Mutations in a minibinder against a GyrI-like protein

The target is a GyrI-like small molecule binding domain-containing protein from Saccharopolyspora.

Target sequence: MPHLLAETQLTTVPAYRLITLRDQDTEPAANTRGIIEQAQQTIAASTDDELYISCAQDLSPVTVTVHVWDSQPDTSQSLSSRLSLHCPSGQLVLGSPTGDAIGIELPHGPGTYSAVEYHRQLLAQLEATPSEPLPAPADRRPDTEHYLIHLWLDTPLPS

Starting binder sequence: RSRTQYMLINMGGFLKLLLKGDFPLTEEEKEKIKEVIEKIKNVDEEDMEDLIEEIKEMPEEFGIERLFKKNQ

The predicted pose of the binder on its target:
């Protein structure tokens, strides 16, 4: 049974409809524009170093919760495929490009992490009507935007 | 680290992303972004909040929001 190690929450207006999550010691990749455009279709996408969430709007605050687990949690209802995040320092920054930001200390330290992403309103709809397909990203309502990211360590880096 | 320091680390990463990430920037936009990245690197704690406000106004002043408008 996986155990929750840490929970961090950020509420901010998402500048450019974006929320980003990266280790503070990573550098941006050359293909980043294409990955951000992909996130507009899939809600979440990542390079090897940075995870992007494409929010539905940029006028009202959204809430992002990050859960760090000791092992892979149940991911059967995630909106994203499994994403990967290289974390060379184990110190993450969660934020919006020109909005608010917060730090996340990974309890297991540096390494390569897996991530999946959820939208909480879409999860509630699944729990109420589990046989129906998930709504399209365009059906997200601005007043209910809450994203959940699960993280867990795949491969530790030597400390 | 304070919240202000995390905001500047986050903003610095975003500015570096604009320079490296295959965005169609003008030379004027590139030079301004490089200037602001250097300001972040050198900022004293007492000036951090003022720099954050400068960075928040920068996208609207230089129209770099155009890079993301199609993303509506």
């Amino acid at each position: 049974m996986p155990h929750l190690l840490a929970e961090t929450q950020l509420t901010t207006v998402p500048a450019y409809r974006l929320i980003t999550l990266r280790d503070q010691d990573t550098e941006p990749a050359a293909n980043t524009r294409g990955i951000i455009e992909q996130a507009q279709q899939t809600i979440a996408a990542s390079t090897d170093d940075e995870l992007y969430i494409s929010c539905a709007q940029d006028l009202s605050p959204v809430t992002v919760t990050v859960h760090v687990w000791d092992s892979q949690p149940d991911t059967s209802q995630s909106l994203s495929s499994r994403l990967s995040l290289h974390c060379p320092s184990g110190q993450l920054v969660l934020g919006s490009p020109t909005g608010d930001a917060i730090g996340i200390e990974l309890p297991h330290g540096p390494g390569t992490y897996s991530a999946v992403e959820y939208h909480r309103q879409l999860l509630a709809q699944l729990e109420a009507t589990p046989s129906e397909p998930l709504p399209a990203p365009a059906d997200r309502r601005p007043d209910t935007e809450h994203y959940l990211i699960h993280l867990w360590l795949d491969t530790p880096l030597p400390s | 680290r304070s919240r202000t320091q995390y905001m500047l680390i986050n903003m610095g990463g975003f500015l570096k992303l604009l320079l490296k990430g295959d965005f169609p920037l003008t030379e004027e936009e590139k030079e301004k972004i490089k200037e602001v990245i250097e300001k972040i690197k050198n900022v004293d704690e007492e000036d951090m909040e003022d720099l954050i406000e400068e960075i928040k106004e920068m996208p609207e002043e230089f129209g770099i929001e155009r890079l993301f408008k199609k993303n509506q």

Structures and binding outcomes alike come from computation, and nothing here has been measured.

Consider first L17M/G21N/E29M, which is predicted to improve binding over the starting design. In a binder loop, Gly21 offers only a backbone hydrogen bond to target Arg33. Asn21 bonds to the backbone of target Ala29, Thr32 and Arg33 and rests against Ala30, while neighbouring binder Asp22 gains a salt bridge to Arg33. In the binder's first helix, Met17 keeps leucine's contacts with target Pro28 and Thr32 but not Ile36 or Tyr52. Binder position 29 stays off the interface. The asparagine's bonds are a plausible source of the gain, although no mutation is tested alone. All three are carried forward as the reference.

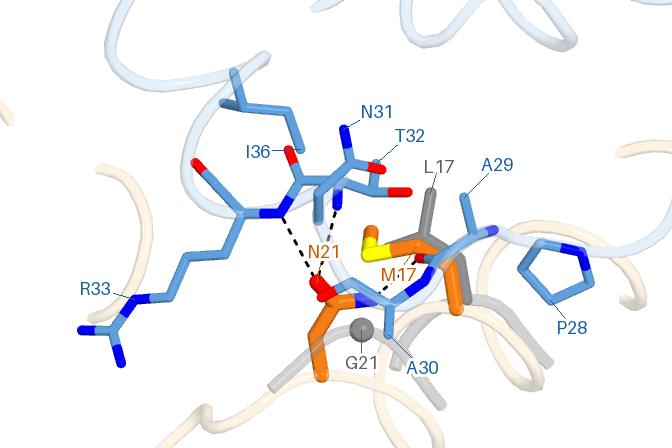
G21N and L17M near target Pro28, Ala29, Thr32 and Arg33, with old side chains in gray, new ones in orange and target residues in blue. The close-ups each come from a single predicted structure, whose polar contacts are dashed; the text counts only contacts that most of the models share.

Checked computationally, N10D/I55A/I64L looks neutral and is not kept. Binder Asp10, in the first helix, retains asparagine's hydrogen bond to target Thr20 but loses the bond to the Ser96 backbone, and lies against Gly95 instead of Val93. Binder Ala55 gives up a marginal contact with target Thr98, and binder Leu64 only grazes target Tyr16.

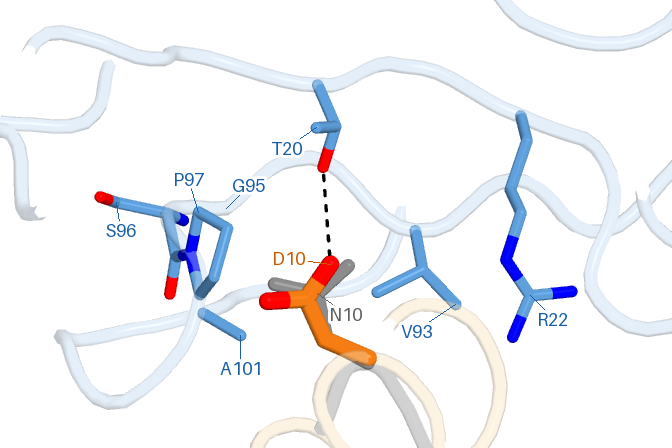
N10D beside target Thr20, Val93, Gly95 and Ser96.

Where F14Y/D22N/F23M is made, predicted affinity slips, and the reference stands. Binder Tyr14 gains hydrogen bonds to target Thr20 and Glu50 and still meets Pro97, but loses phenylalanine's contact with Tyr16. In the binder loop, Asn22 lacks aspartate's salt bridge and backbone bond to target Arg33, and both Met23 and Asn21 cease to pack against that arginine. The new polar bonds apparently do not make up for these losses.

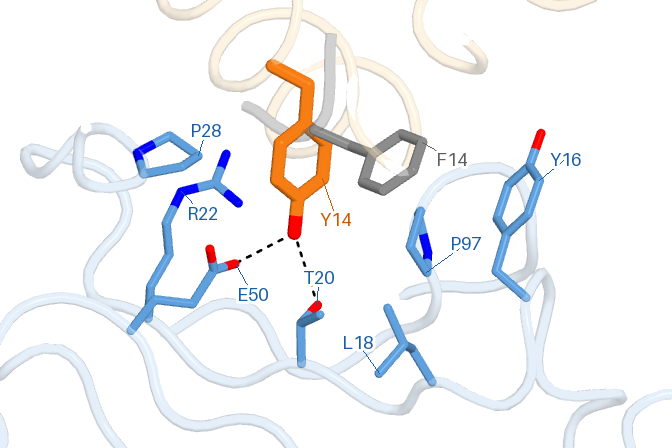
F14Y among target Tyr16, Thr20, Glu50 and Pro97.

With R1K/M11Q/G13S in place, modelled binding is about the same as for the reference, which is retained. The binder's N-terminal lysine loses arginine's hydrogen bond to target Gln24, while Gln11 rests on target Thr98 as methionine does. Binder Ser13 gains a hydrogen bond to target Arg22, but binder Ile9 loses its backbone bond to the same residue, so the two may cancel.

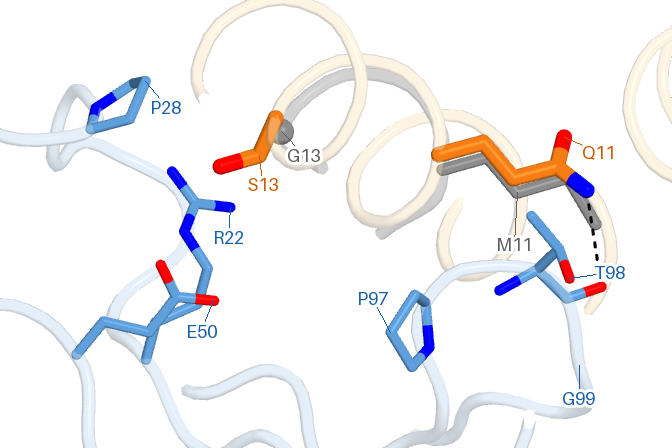
M11Q and G13S with target Arg22, Pro28, Pro97 and Thr98.

The next step evaluates R3K/M7I/K70E, and the computed verdict is neutral. Binder Lys3 preserves the positive charge and the salt bridge to target Asp100, and binder Ile7 covers target Asp100 and Ala101 as methionine does. Binder position 70 has no steady contact with either charge. None is adopted.

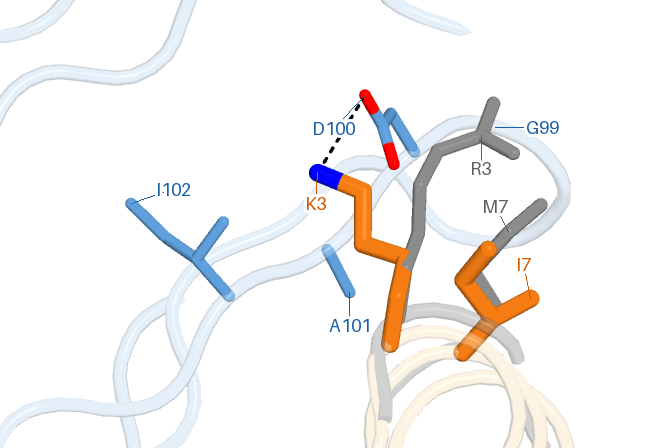
M7I and R3K beside target Asp100 and Ala101.

Consider R3P/M11P/F23L, which is predicted to worsen binding greatly and is discarded. The variant cannot be placed reliably on the target, so its contacts are unknown. In the reference, binder Arg3, Met11 and Phe23 meet target Asp100, Thr98 and Arg33, respectively. Proline lacks the amide hydrogen needed for helical hydrogen bonding, and two prolines may well distort the binder's first helix.

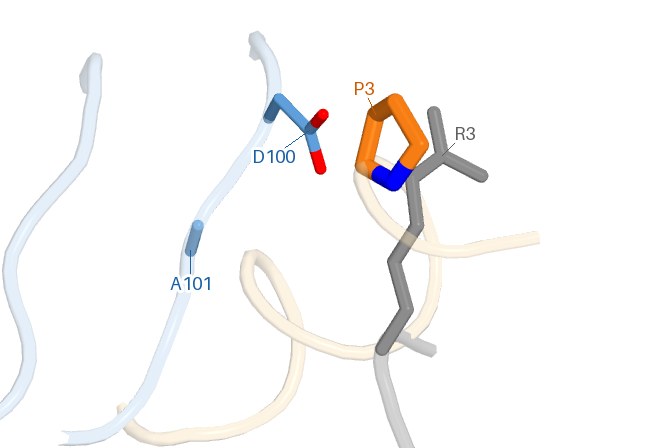
R3P near target Asp100 and Ala101, with the variant laid onto the earlier design's pose.

Checked in silico, N10V/P59L/E65A looks like an upgrade. Binder Val10 trades asparagine's hydrogen bonds to target Thr20 and Ser96 for packing along Val93, Gly95 and Ser96, and binder Ile9 now also reaches Val93. A small nonpolar side chain may suit this strand surface because it can be buried without needing polar partners. Leu59, in the binder's third helix, only brushes target Tyr16 and Thr98, whereas proline rests on Tyr16. Ala65, in the fourth, keeps glutamate's contact with that tyrosine. These two might help by steadying their helices, but the contributions cannot be separated. All three join the reference.

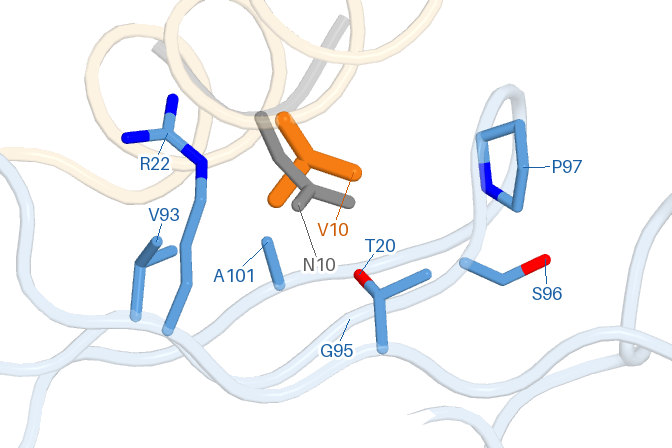
N10V against target Thr20, Val93, Gly95 and Ser96.

Where M11Q/K56R/K70P is made, predicted affinity is preserved, and the reference is unchanged. Binder Gln11 loosens its contact with target Thr98, while Arg56, in the binder's third helix, adds a hydrogen bond to that threonine's backbone. In the binder's tail, Pro70 lies against target Arg17, as lysine does in the current reference.

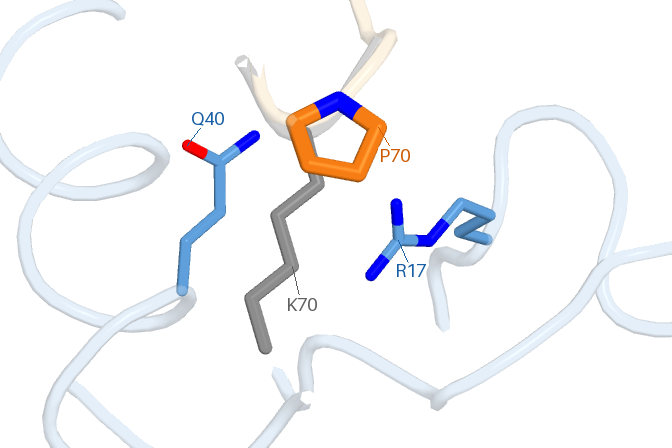
K70P near target Arg17 and Gln40.

With M11S/D22G/F68I in place, computed binding matches that of the reference, and the set is not kept. Binder Ser11 replaces packing on target Thr98 with a hydrogen bond to its backbone. Binder Gly22 loses the salt bridge and backbone bond to target Arg33, which suggests that Asp22 is dispensable. Binder Ile68 retains target Tyr16, loses Leu18 and Ile36, and makes a backbone bond to Gln40.

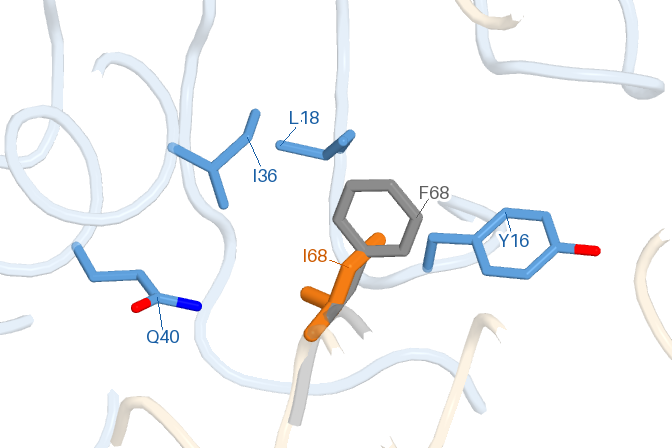
F68I among target Tyr16, Leu18, Ile36 and Gln40.

For R3I/M11Y/K16M, the predicted verdict is neutral, leaving the reference as it is. Binder Ile3 cannot pair with target Asp100, but the larger Tyr11 spreads over target Pro97 and Thr98 and bonds to the backbone of Thr98 and Gly99. Binder Met16 stays on target Pro28 and gives up the salt bridge to Glu27, which binder Lys20 takes over. Compensation may explain why removing two charges costs so little.

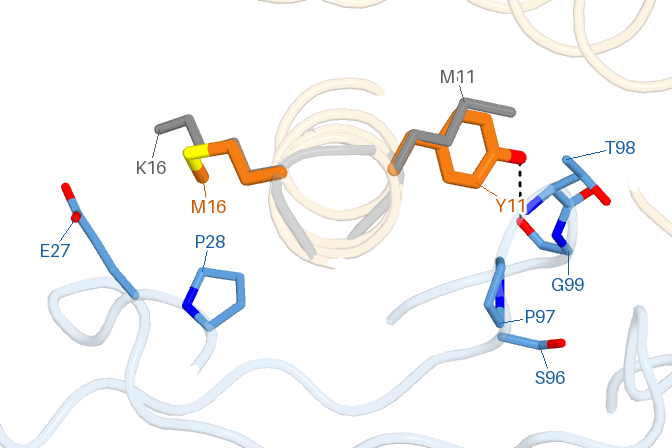
M11Y and K16M with target Glu27, Pro28, Pro97, Thr98 and Gly99.

Consider R1K/M17L/L59A, which is expected to worsen binding and is dropped. Binder Lys1 again loses the bond to target Gln24, a change tolerated earlier. Binder Leu17 reaches target Tyr52 but leaves Pro28, and nearby binder Lys20 and Asn21 lose their contact with target Ala30 and bond to Ala29, respectively. Binder Ala59 only skims target Tyr16. Methionine's flexibility may help seat the adjacent binder loop, although the smaller residue at 59 could also matter.

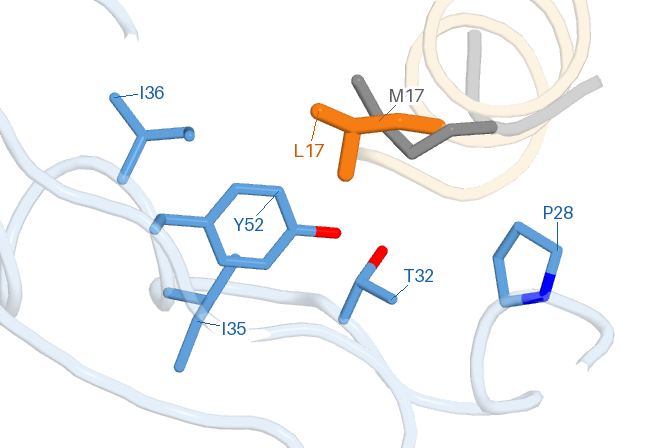
M17L among target Pro28, Thr32, Ile36 and Tyr52.

Checked computationally, M11Q/D50K/K70P appears to make no difference and is not adopted. Binder Gln11 is again only lightly in touch with target Pro97 and Thr98, and binder Pro70 keeps the contact with target Arg17. The charge reversal at binder position 50 lies in the third helix, with no steady target partner before or after.

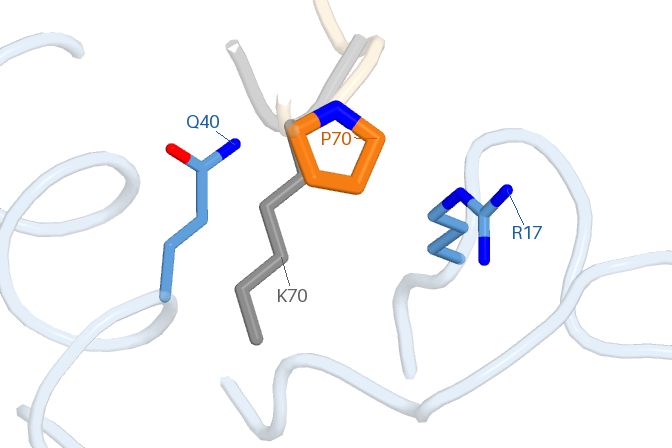
K70P beside target Arg17 and Gln40.

Where M11P/K56A/L59V is made, predicted affinity falls sharply, and the reference stands. Binder Pro11 loses target Thr98 and Ala56 scarcely reaches it, while binder Met7 comes off target Asp100. Binder Val59 does settle against target Tyr16. Both variants with Pro11 fare very poorly, consistent with damage to the first helix, though neither isolates that mutation.

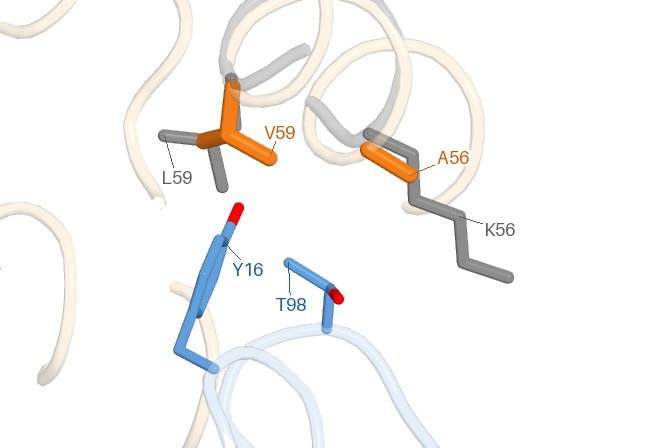
L59V and K56A near target Tyr16 and Thr98.

With R1K/G13R/K70P in place, modelled binding is level with the reference, which is retained. Binder Lys1 and Pro70 behave as before. Where binder Gly13 hardly meets the target, Arg13 hydrogen bonds to target Thr26 and the Glu27 backbone, rests on Pro28 and forms a salt bridge with Glu50. It also approaches the like charge of target Arg22, and binder Lys20 loses its bond to the Pro28 backbone, which may offset those additions.

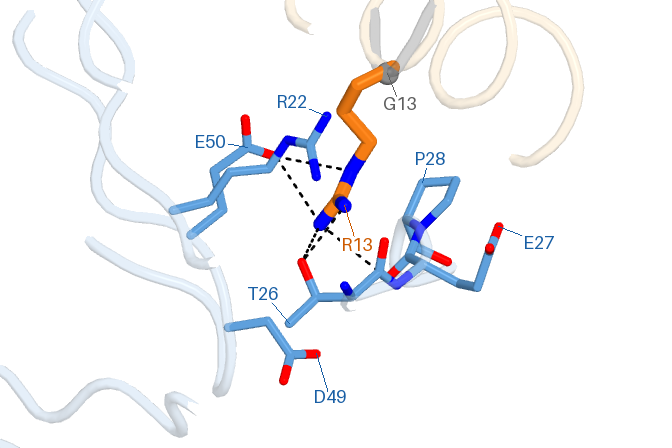
G13R among target Arg22, Thr26, Glu27, Pro28 and Glu50.

For F23Y/F68H/K70D, the computed verdict is a loss, and the set is discarded. Binder Tyr23 no longer meets target Arg33, and binder Asp70 leaves target Arg17. The more polar His68 keeps target Tyr16 but loses the aliphatic Leu18 and Ile36. Binder Asn21 also loses its contacts with target Ala29 and Ala30. Since Ile68 sheds the same aliphatic contacts in a neutral variant, disturbance of the loop around binder Phe23 may be the likelier cause.

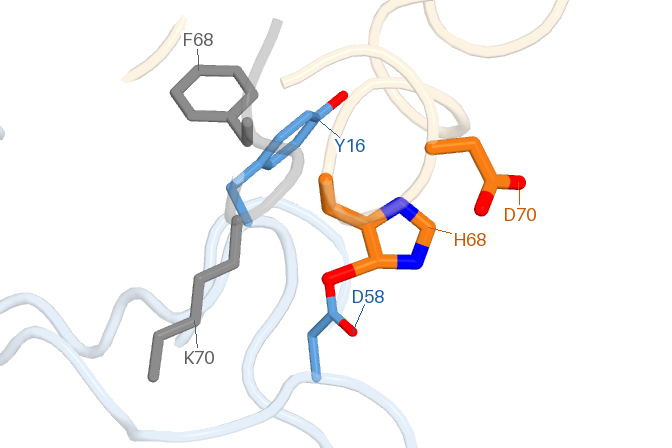
F68H and K70D with target Tyr16 and Asp58, the old binder laid onto the new pose.

Consider I9Q/K20V/K56Y, which is predicted to leave binding alone and is not kept. Binder Gln9 retains the backbone bond to target Arg22 and exchanges packing on Val93 for a hydrogen bond to Gln24. Binder Val20 rests on target Pro28 instead of bonding to its backbone and reaching Ala29 and Ala30. Binder Tyr56, like lysine, lies against target Thr98.

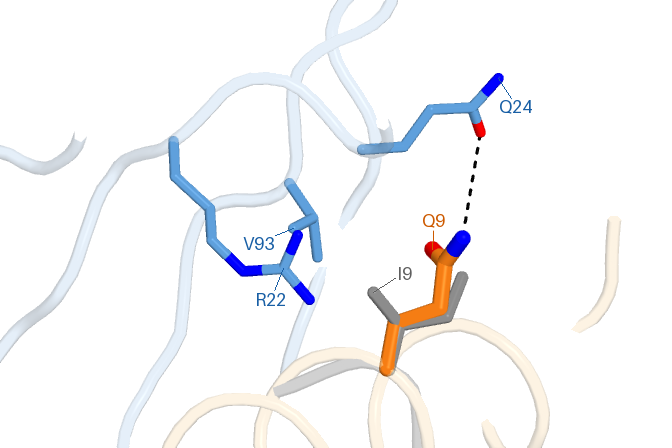
I9Q near target Arg22, Gln24 and Val93.

Checked in silico, R1K/K56R/I64V looks equivalent to the reference and does not replace it. Binder Lys1 gives up the bond to target Gln24, while Arg56 gains one to the backbone of target Thr98. Binder Val64, though smaller than isoleucine, still supplies a nonpolar contact for target Tyr16.

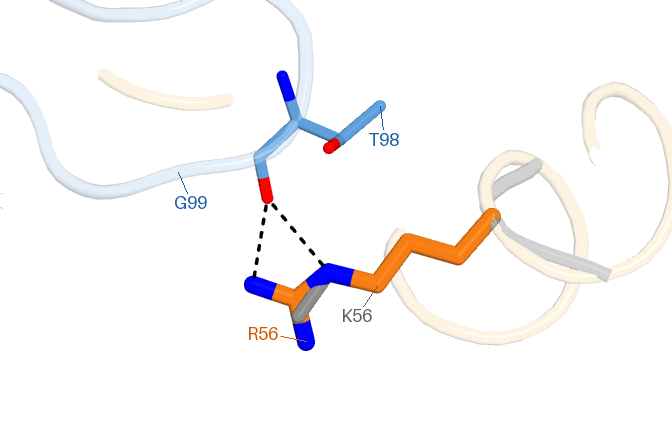
K56R beside target Thr98 and Gly99.

Where R1K/K56R/K70P is made, predicted affinity holds steady, and the reference is unchanged. Binder Lys1 lies against target Gln24 without a hydrogen bond, and binder Pro70 stays on target Arg17. Binder Arg56 again bonds to the backbone of target Thr98, a reproducible contact that has yet to accompany a gain.

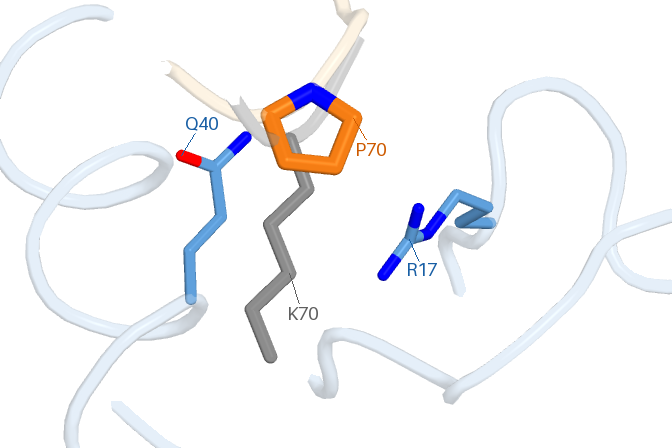
K70P with target Arg17 and Gln40.

With M17L/L59P/A65E in place, modelled binding is much weaker than for the reference, and the set is rejected. These mutations restore three starting residues. Binder Leu17 keeps target Pro28, Thr32 and Ile36 and adds Tyr52, while binder Pro59 and Glu65 both rest on target Tyr16. Binder Lys20 trades target Ala30 for a salt bridge to Glu27. The contacts do not explain so large a loss. Because binder Val10 and Asn21 are still present, at least one of Met17, Leu59 and Ala65 appears to matter, perhaps through the binder's own fold.

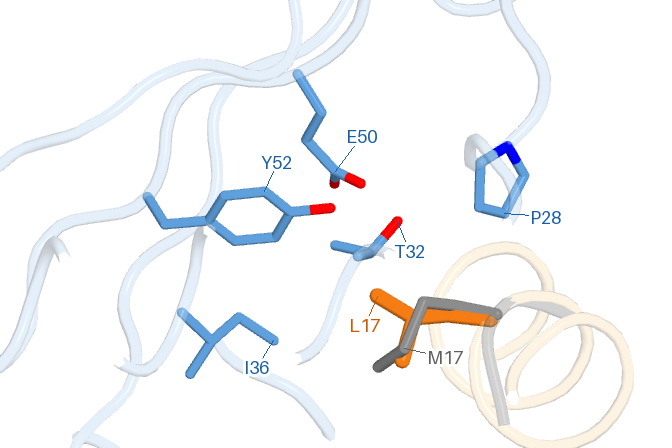
M17L beside target Pro28, Thr32, Ile36 and Tyr52.

The best design overall carries N10V/L17M/G21N/E29M/P59L/E65A. It is predicted to bind far better than the starting design, and its interface is modelled with confidence.

Final binder sequence: RSRTQYMLIVMGGFLKMLLKNDFPLTEEMKEKIKEVIEKIKNVDEEDMEDLIEEIKEMLEEFGIARLFKKNQ

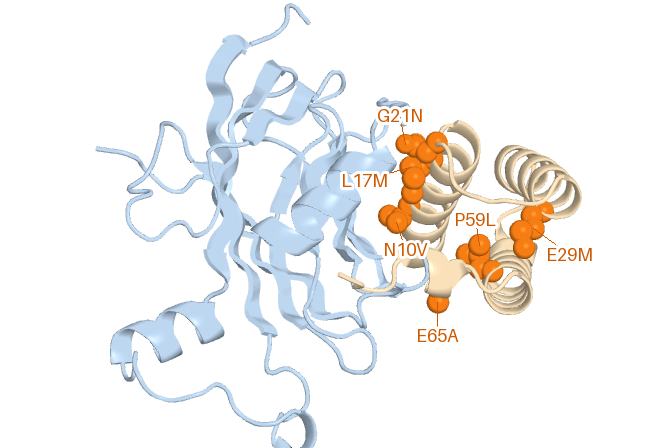
The final complex, with the target in pale blue, the binder in pale orange and side chains that differ from the start as orange spheres.

The predictions favor an unbroken first binder helix with mostly nonpolar side chains facing the target: Tyr6 and a compact Val10 on the strands around target Val93, Phe14 against target Tyr16 and Pro97, and a flexible Met17 against target Pro28, Thr32 and Ile36. In the following loop, they favor an amide at binder position 21 to bond with the backbone of target Ala29, Thr32 and Arg33, and Phe23 to lie against that arginine. Around target Tyr16, they favor nonpolar residues at binder positions 59, 64, 65 and 68, with Leu59 and Ala65 preferred to the starting proline and glutamate. These preferences are inferred from mutations made in groups.

Binder positions 1, 3, 9, 13, 16, 20, 22, 56 and 70 accept substitutions with little predicted effect, and extra hydrogen bonds or salt bridges there bring no evident gain. Position 11 accepts glutamine, serine or tyrosine. The predictions argue against proline in the first helix and against replacing Met17, Phe23 or Leu59, since every variant that does so is computed to bind less well.